A nanobody against a type III secretion protein from Pantoea cypripedii

The surface covered by the binder was helical, a stretch of a Pantoea cypripedii type III secretion protein where alanines and leucines lay among polar and charged side chains. The binder was a nanobody, a single antibody domain with three variable loops, CDR1 to CDR3, on a supporting framework.

The target sequence was: MSPNLFHKLGELNRRRKLQCLAKLDEMQRTIARLDARIADNEQARKQALLSIKQAMLHLTLLQSVGTQEVYDVRLLEAAMRRNILQLETEAEQYQKDKIRHESEAQDLRKIARYFGVKEEKMVRAGARSQKDTCQH

The starting nanobody was: QVQLVQSGGGLVQAGGSLRLSCAASVRDDSRNAMGWYRQAPGKQRELVADIFGSRPTYYADSGKGRFTISRDNAKNTVYLQMNRLKPEDTAVYYCHAVAFSPWFSFAWGQGTQVTVSS

Predicted starting complex, target first:
């Protein structure tokens, strides 16, 4: 096998390795964006729960609770519980997407390592072949 | 005492658009929960849309896809954008908000008439 063929095979494996590494970088950036969204959802969920707690505390501070106060607190609680359900649904989807991207990233790391090993093999084989042919 | 001041209603032809506004009269309306309600003659007041912080959290089926609730925190103002209006949307529209400062309380806007002619 000629030294030129080993060089061409080395370059092919290097190119495929670099393509995998570029996809891996994209996956890692997507995972980071999903983490940020999950964190924002957790803060929003905590805020909604605090609003409900604050409204319930308001009712306990009243000596005589009228129908209007109960009605308004029930409106707030209903709004906050709808918000919490929406946030929980979104967080479940973000976690599912994150797990999928983490699995793909792990696979890309393995594939990039494989092409890196093959690149090194072709470079070494090319160097030996060139020495053995005693040059023209 | 926080006051909610509404604007933006009126008469419009079917298929038209209106934007309702609801502004807090004082800066203590840093509430994260606001909503739009409507009441047609002879009907119960119904929730149209809710917003928590800057997140819309509910749209009634009757306006889903046509109505958009939004919030401008810098102006302490909530909007209801109503597109492709139908005669069935004719009602008095009210905004509702929670005030946490100086005291925990609830506020309603004065109401604005929306009339959609066929």
């Amino acid at each position: 096998m000629s030294p030129n063929l080993f060089h061409k095979l080395g370059e092919l494996n290097r190119r495929r390795k670099l393509q995998c590494l570029a996809k891996l970088d994209e996956m890692q950036r997507t995972i980071a964006r999903l983490d940020a969204r999950i964190a924002d959802n957790e803060q929003a969920r905590k805020q909604a729960l605090l609003s409900i707690k604050q409204a319930m505390l308001h009712l306990t501070l009243l000596q005589s609770v009228g129908t209007q106060e109960v009605y308004d607190v029930r409106l707030l609680e209903a709004a906050m519980r709808r918000n919490i359900l929406q946030l929980e649904t979104e967080a479940e989807q973000y976690q599912k997407d994150k797990i999928r991207h983490e699995s793909e990233a792990q696979d890309l790391r393995k594939i990039a390592r494989y092409f890196g090993v093959k690149e090194e093999k072709m470079v070494r084989a090319g160097a030996r072949s060139q020495k053995d042919t005693c040059q023209h | 005492q926080v006051q909610l001041v509404q604007s933006g209603g009126g008469l419009v032809q079917a298929g038209g658009s209106l934007r309702l506004s609801c502004a807090a009269s004082v800066r203590d309306d840093s509430r994260n929960a606001m909503g739009w309600y409507r009441q047609a003659p002879g009907k119960q007041r119904e929730l149209v849309a809710d917003i928590f912080g800057s997140r819309p959290t509910y749209y009634a089926d009757s306006g889903k896809g046509r109505f958009t609730i939004s919030r401008d925190n810098a102006k302490n103002t909530v909007y209801l954008q109503m597109n492709r209006l139908k005669p069935e949307d004719t009602a008095v529209y009210y905004c509702h908000a929670v005030a946490f400062s100086p005291w925990f309380s609830f506020a309603w806007g004065q109401g604005t008439q929306v009339t959609v002619s066929s």

Every structure and every effect on binding described here was predicted by computation, and none was measured. Residues were numbered sequentially along each chain, without an antibody numbering scheme. A script made each design by mutating the incumbent, meaning the best nanobody so far. At the outset that was the starting sequence, which could not be placed on the target with confidence.

The first design put isoleucine in place of Arg55 in CDR2, and predicted binding was reduced. A long, positively charged side chain had become a branched hydrocarbon. Neither version had a reliable position on the target, so no contact could explain the loss, and the mutation was dropped.

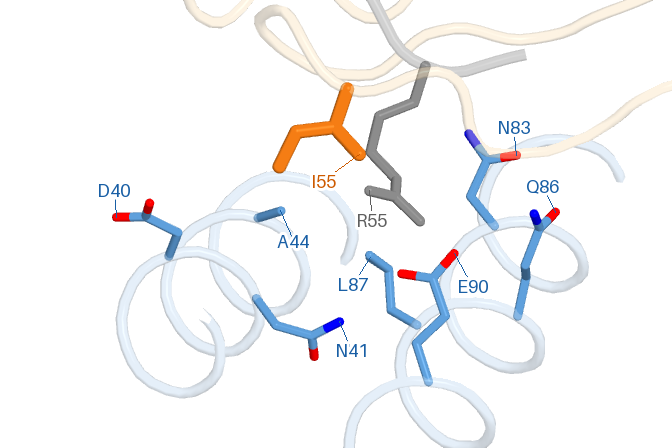
Isoleucine in place of Arg55 is shown near target Asp40, Ala44 and Leu87, with the old side chain gray, the new one orange and target residues blue. In every panel, a dashed line is a polar contact in that particular model; the discussion ignores those that don't recur across predictions.

Phenylalanine in place of Pro56, together with arginine in place of Tyr58, was predicted to be harmful. The pair removed a backbone constraint from CDR2 and added a charge, but the complex remained too uncertain to interpret. Neither was kept.

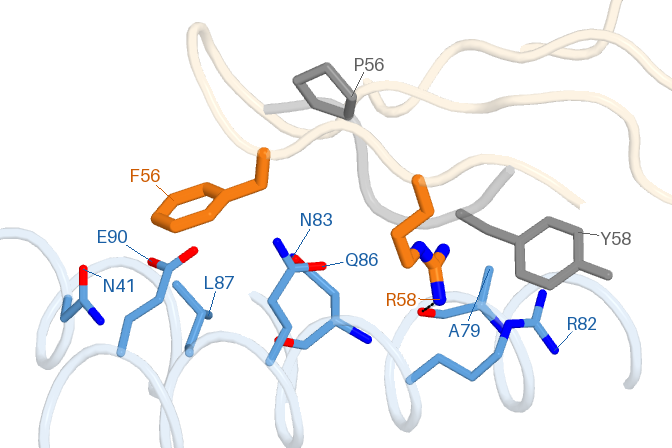
Phenylalanine in place of Pro56 and arginine in place of Tyr58 appear with target Arg82, Gln86 and Leu87.

With glutamine in place of Phe52, also in CDR2, predicted binding fell. An aromatic ring had given way to a polar amide, with no dependable structure to show why that mattered. The starting nanobody stayed the incumbent.

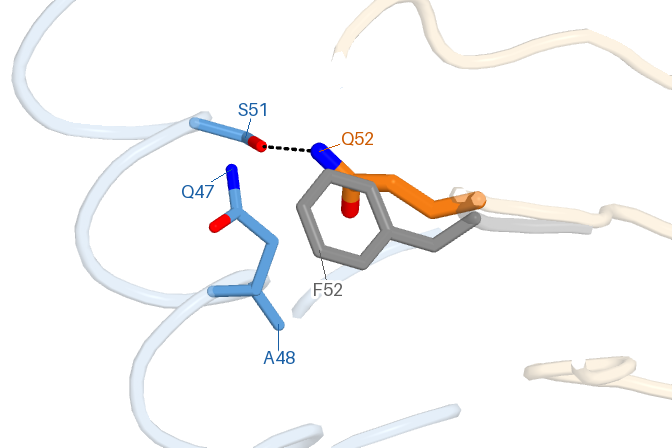
Glutamine in place of Phe52 is drawn near target Gln47, Ala48 and Ser51, with the old binder laid onto the new pose.

Asparagine in place of Tyr58 was predicted to be harmless. The smaller side chain left the nanobody's placement as unsettled as before, and it was not adopted.

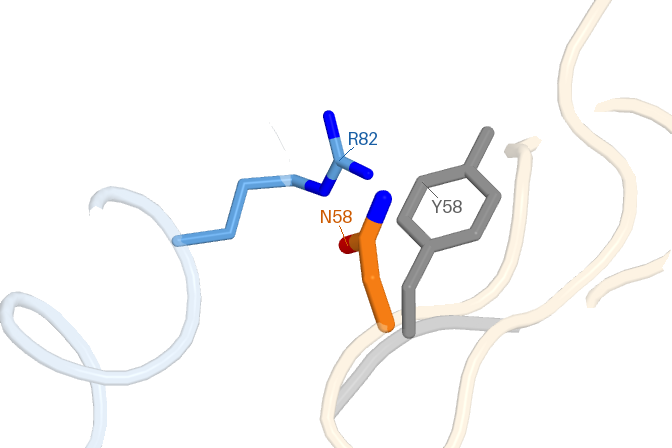
Asparagine in place of Tyr58 is shown beside target Arg82.

The next design combined leucine in place of Phe52 with tyrosine in place of Phe106 in CDR3, and it reduced predicted binding. One site lost its ring and the other gained a hydroxyl. There were no trustworthy contacts to account for the result, and both were discarded.

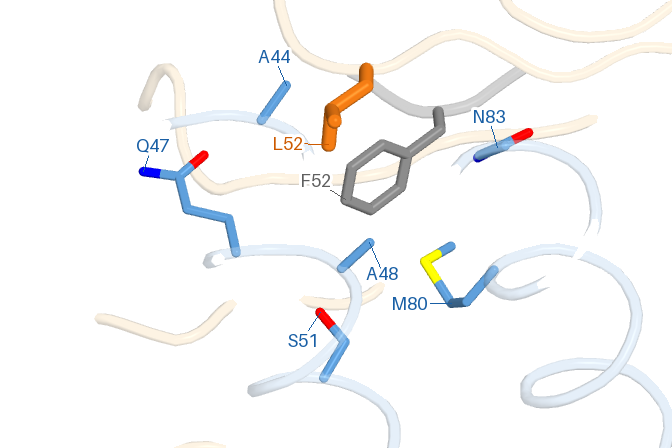
Leucine in place of Phe52 appears with target Ser51, Met80 and Asn83.

Glutamate in place of Asp50 in CDR2 improved predicted binding. The nanobody now took up a well-defined position, in which Glu50 rested against target Ala79 and formed a salt bridge with target Arg82. Glutamate carries the same charge as aspartate on a chain one methylene longer, and that reach probably let it meet the arginine while covering the alanine. This design became the incumbent.

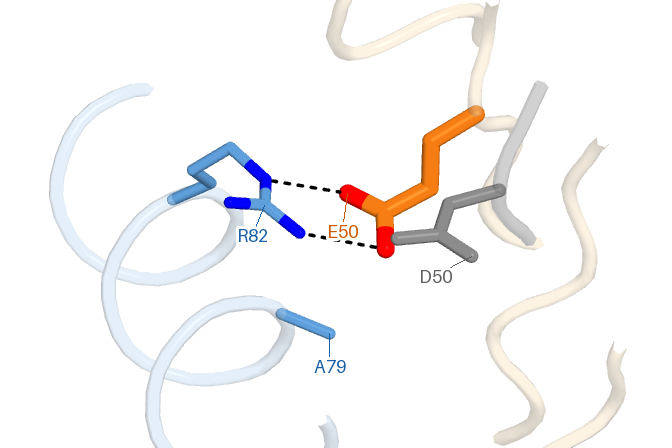
Glutamate in place of Asp50 is shown with target Ala79 and Arg82.

Proline in place of Thr57 in CDR2 and glycine in place of Phe100 in CDR3 were together predicted to be harmful. Thr57 had only grazed target Arg82 and Gln86, while Phe100 had leaned on target Met80. Afterwards the placement was uncertain again. Either the missing ring or a constrained backbone could have been responsible, and the incumbent stood.

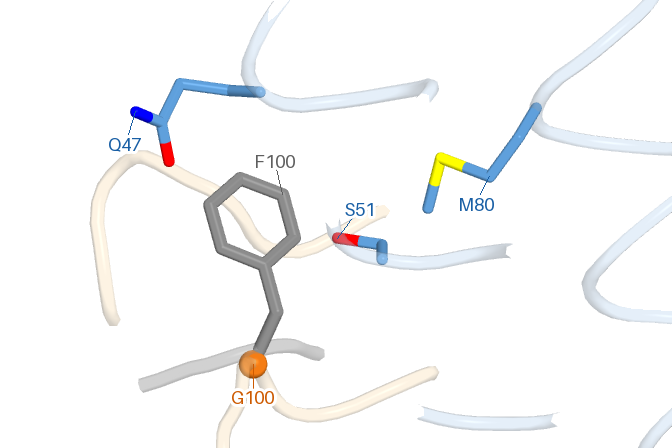
Glycine in place of Phe100 is drawn with target Gln47, Ser51 and Met80.

Tyrosine in place of Ala33 in CDR1 came with leucine in place of Phe104 in CDR3, and predicted binding improved. Tyr33 settled against target Ala79, which the alanine had scarcely reached. Leu104 kept the old ring's contacts with target Ala55 and His58 but gave up target Leu76. Elsewhere, the binder's Arg55 lost its packing against target Gln86 and its salt bridge to target Glu90. Better filling of the space over the target alanine may have outweighed those losses, although neither mutation was tested alone. Both were carried forward.

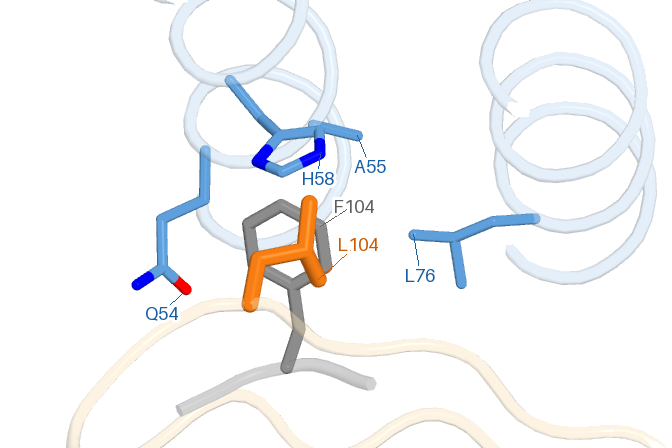
Leucine in place of Phe104 appears with target Ala55, His58 and Leu76.

Proline in place of Phe52 was predicted to be helpful and joined the incumbent. The phenylalanine had lain against target Met80, whereas the proline met target Asn83. The binder's Arg55 lost a hydrogen bond to that asparagine, and its His96 lost contact with target Leu75. Since glutamine and leucine had appeared here in poorer designs, albeit on the starting background, the benefit may have come from proline's compact, rigid shape more than from removing the aromatic ring.

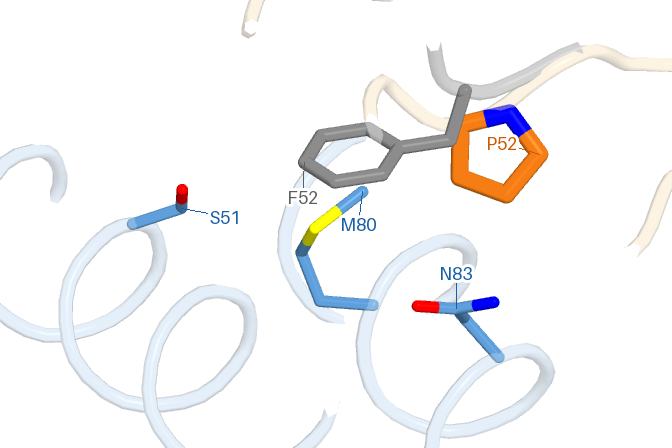
Proline in place of Phe52 is shown with target Ser51, Met80 and Asn83.

Arginine in place of Glu50, with leucine in place of Phe106, sharply reduced predicted binding. Glu50 had paired with target Arg82, and Phe106 had covered target Asp72, Val73 and Leu76, but the new design could not be positioned reliably. Exchanging a salt bridge for two neighbouring positive charges was a plausible cause, though the leucine may have contributed. Both were rejected.

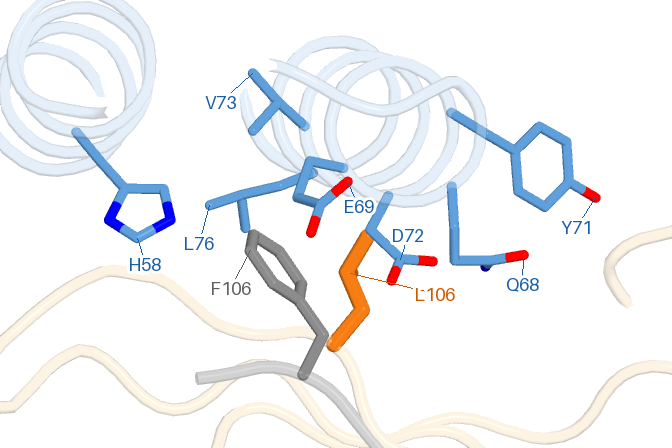
Leucine in place of Phe106 is drawn near target Asp72, Val73 and Leu76, with the variant laid onto the earlier design's pose.

Glycine in place of Arg31 in CDR1 and phenylalanine in place of Tyr58 left predicted binding essentially unchanged. Arg31 had touched target Gln47 and hydrogen-bonded to target Gln54, while glycine made no lasting contact. Phe58 lay against target Arg82 and Gln86 just as the tyrosine had. This suggested that neither the binder's arginine nor the tyrosine hydroxyl was essential. The incumbent was retained.

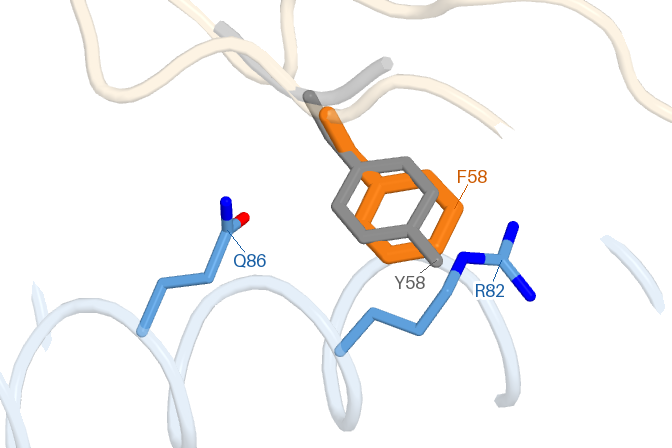
Phenylalanine in place of Tyr58 appears beside target Arg82 and Gln86.

A design with tyrosine in place of Arg55 and lysine in place of Tyr58 had reduced predicted binding and was set aside. Tyr55 reached target Ala44 but lacked the backbone hydrogen bond that Arg55 still made with target Asn83. Lys58 kept contact with target Arg82 but not Gln86, and the binder's Glu50 came away from target Ala79. A lysine beside the target's arginine may have been unfavorable, but the two mutations could not be separated.

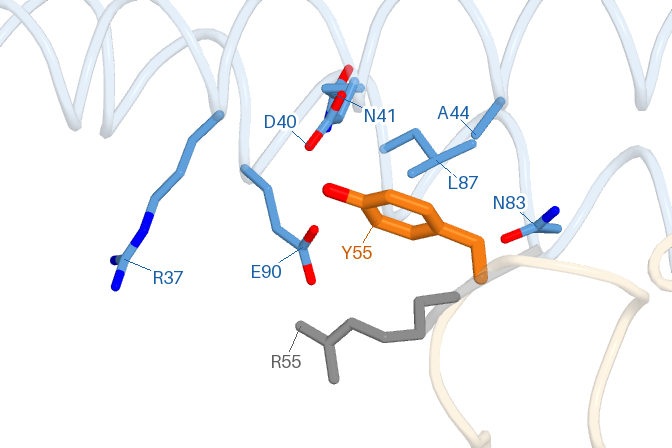
Tyrosine in place of Arg55 is shown with target Asp40, Ala44 and Asn83.

Aspartate in place of Glu50, paired with methionine in place of Val98 in CDR3, was predicted to be very harmful. Asp50 kept the salt bridge to target Arg82 but no longer covered target Ala79. Met98 touched target Leu76 as valine had, and the binder's Tyr33 and Pro52 gained contact with target Met80. The shorter acid was a likely contributor, given the earlier gain from lengthening it, though the contacts hardly explained so large a fall. Neither mutation survived.

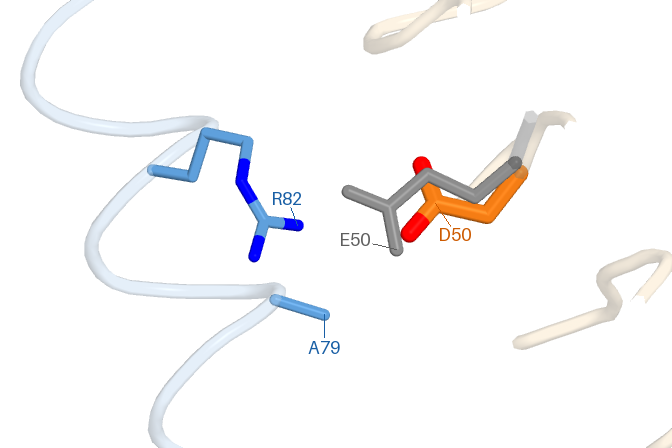
Aspartate in place of Glu50 is drawn with target Ala79 and Arg82.

Isoleucine in place of Arg55, this time with glycine in place of Pro56, improved predicted binding. Ile55 preserved the backbone hydrogen bond to target Asn83 and added packing against target Asp40, Ala44 and Leu87. Pro56 had rested on target Gln86 and Leu87, whereas Gly56 merely brushed target Asn83. The same isoleucine had been unfavorable in the starting nanobody, so its value apparently depended on context, perhaps the flexible glycine or the mutations accumulated since. The pair entered the incumbent.

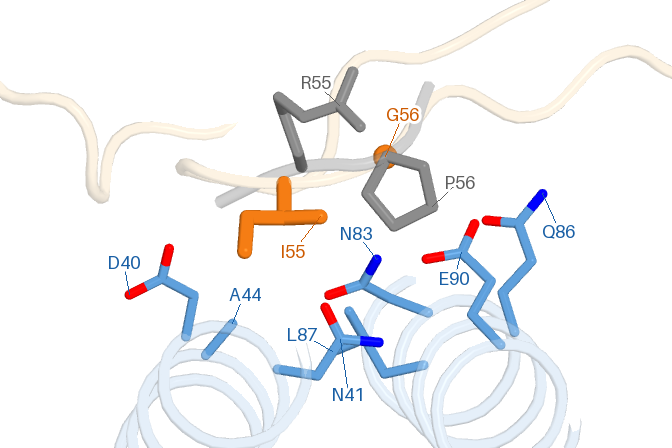
Isoleucine in place of Arg55 and glycine in place of Pro56 appear with target Asp40, Ala44, Asn83 and Leu87.

Isoleucine in place of Phe106 was predicted to be harmless. It held on to target Asp72 but lost target Val73 and Leu76, while the binder's Tyr33 picked up that leucine, possibly in compensation. With no clear gain, Phe106 stayed.

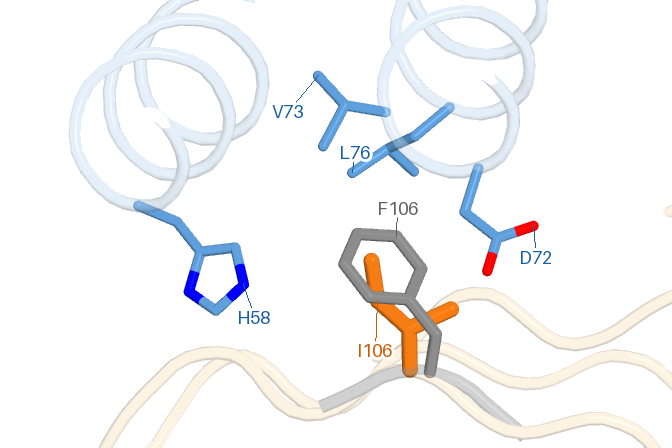
Isoleucine in place of Phe106 is shown with target Asp72, Val73 and Leu76.

With threonine in place of Leu104, predicted binding was about the same. Thr104 lost target Ala55 but stayed against target His58 and added a backbone hydrogen bond to it. The binder's Arg31 moved from target Gln47 to target Leu50 and formed hydrogen bonds with target Ser51 and Gln54, while its Phe100 lost a backbone hydrogen bond to that same Gln54. These exchanges seemed to cancel, and Leu104 remained.

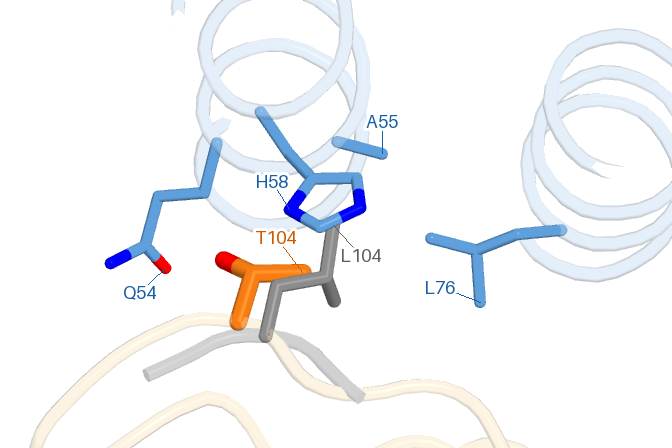
Threonine in place of Leu104 is drawn with target Gln54, Ala55 and His58.

Arginine in place of Pro52 and proline in place of Phe100 greatly reduced predicted binding. Pro52 had sat against target Asn83, and Phe100 had spanned target Ser51, Gln54 and Leu76. With both replaced, no dependable complex emerged. Arginine may have been too long or too charged for its site, and proline offered neither a broad ring nor a backbone amide hydrogen. The pair was dropped.

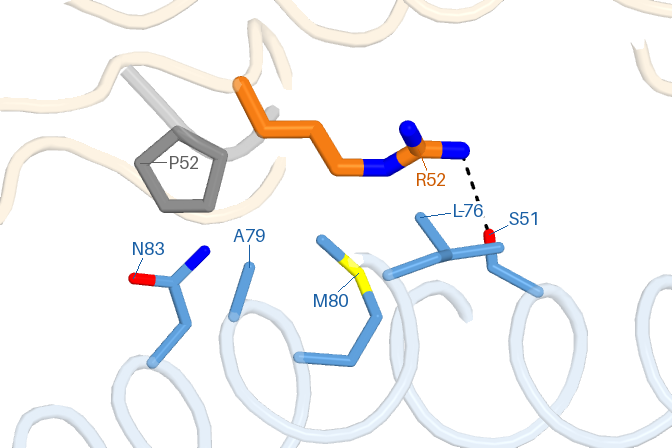
Arginine in place of Pro52 appears with target Ala79, Met80 and Asn83.

The best design overall was therefore the one carrying Tyr33, Glu50, Pro52, Ile55, Gly56 and Leu104. Its predicted binding was far better than that of the starting nanobody, and its interface was modelled with confidence.

Its sequence was: QVQLVQSGGGLVQAGGSLRLSCAASVRDDSRNYMGWYRQAPGKQRELVAEIPGSIGTYYADSGKGRFTISRDNAKNTVYLQMNRLKPEDTAVYYCHAVAFSPWLSFAWGQGTQVTVSS

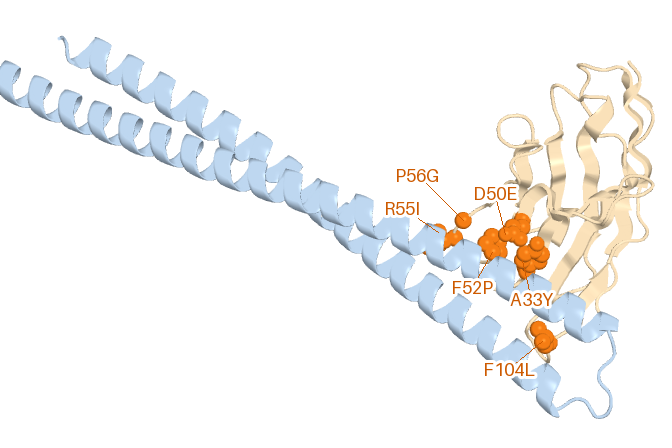
The whole final complex is shown with the target pale blue, the binder pale orange and the side chains that differ from the start as orange spheres.

What the predictions favored most clearly was a close fit around target Ala79, Arg82 and Asn83. On the binder, that meant glutamate at position 50, long enough to pack as well as pair its charge, and compact proline at 52, each supported by a single mutation. Tyrosine at 33 was favored alongside leucine at 104, and isoleucine at 55 alongside glycine at 56. Either tyrosine or phenylalanine suited position 58, against target Arg82.

The rest of the favored interface was largely hydrophobic. The binder's Val98, Phe100 and Phe106 gathered around target Leu76, while framework Tyr37 and Trp108 covered target Leu75, with the tryptophan also hydrogen-bonding to target Asp72. There was some latitude at binder positions 31, 104 and 106. The predictions argued against a shorter acid at 50 and, on the evidence of paired mutations only, against positive charge at 50, 52 or 58 and against removing the aromatic ring at 100.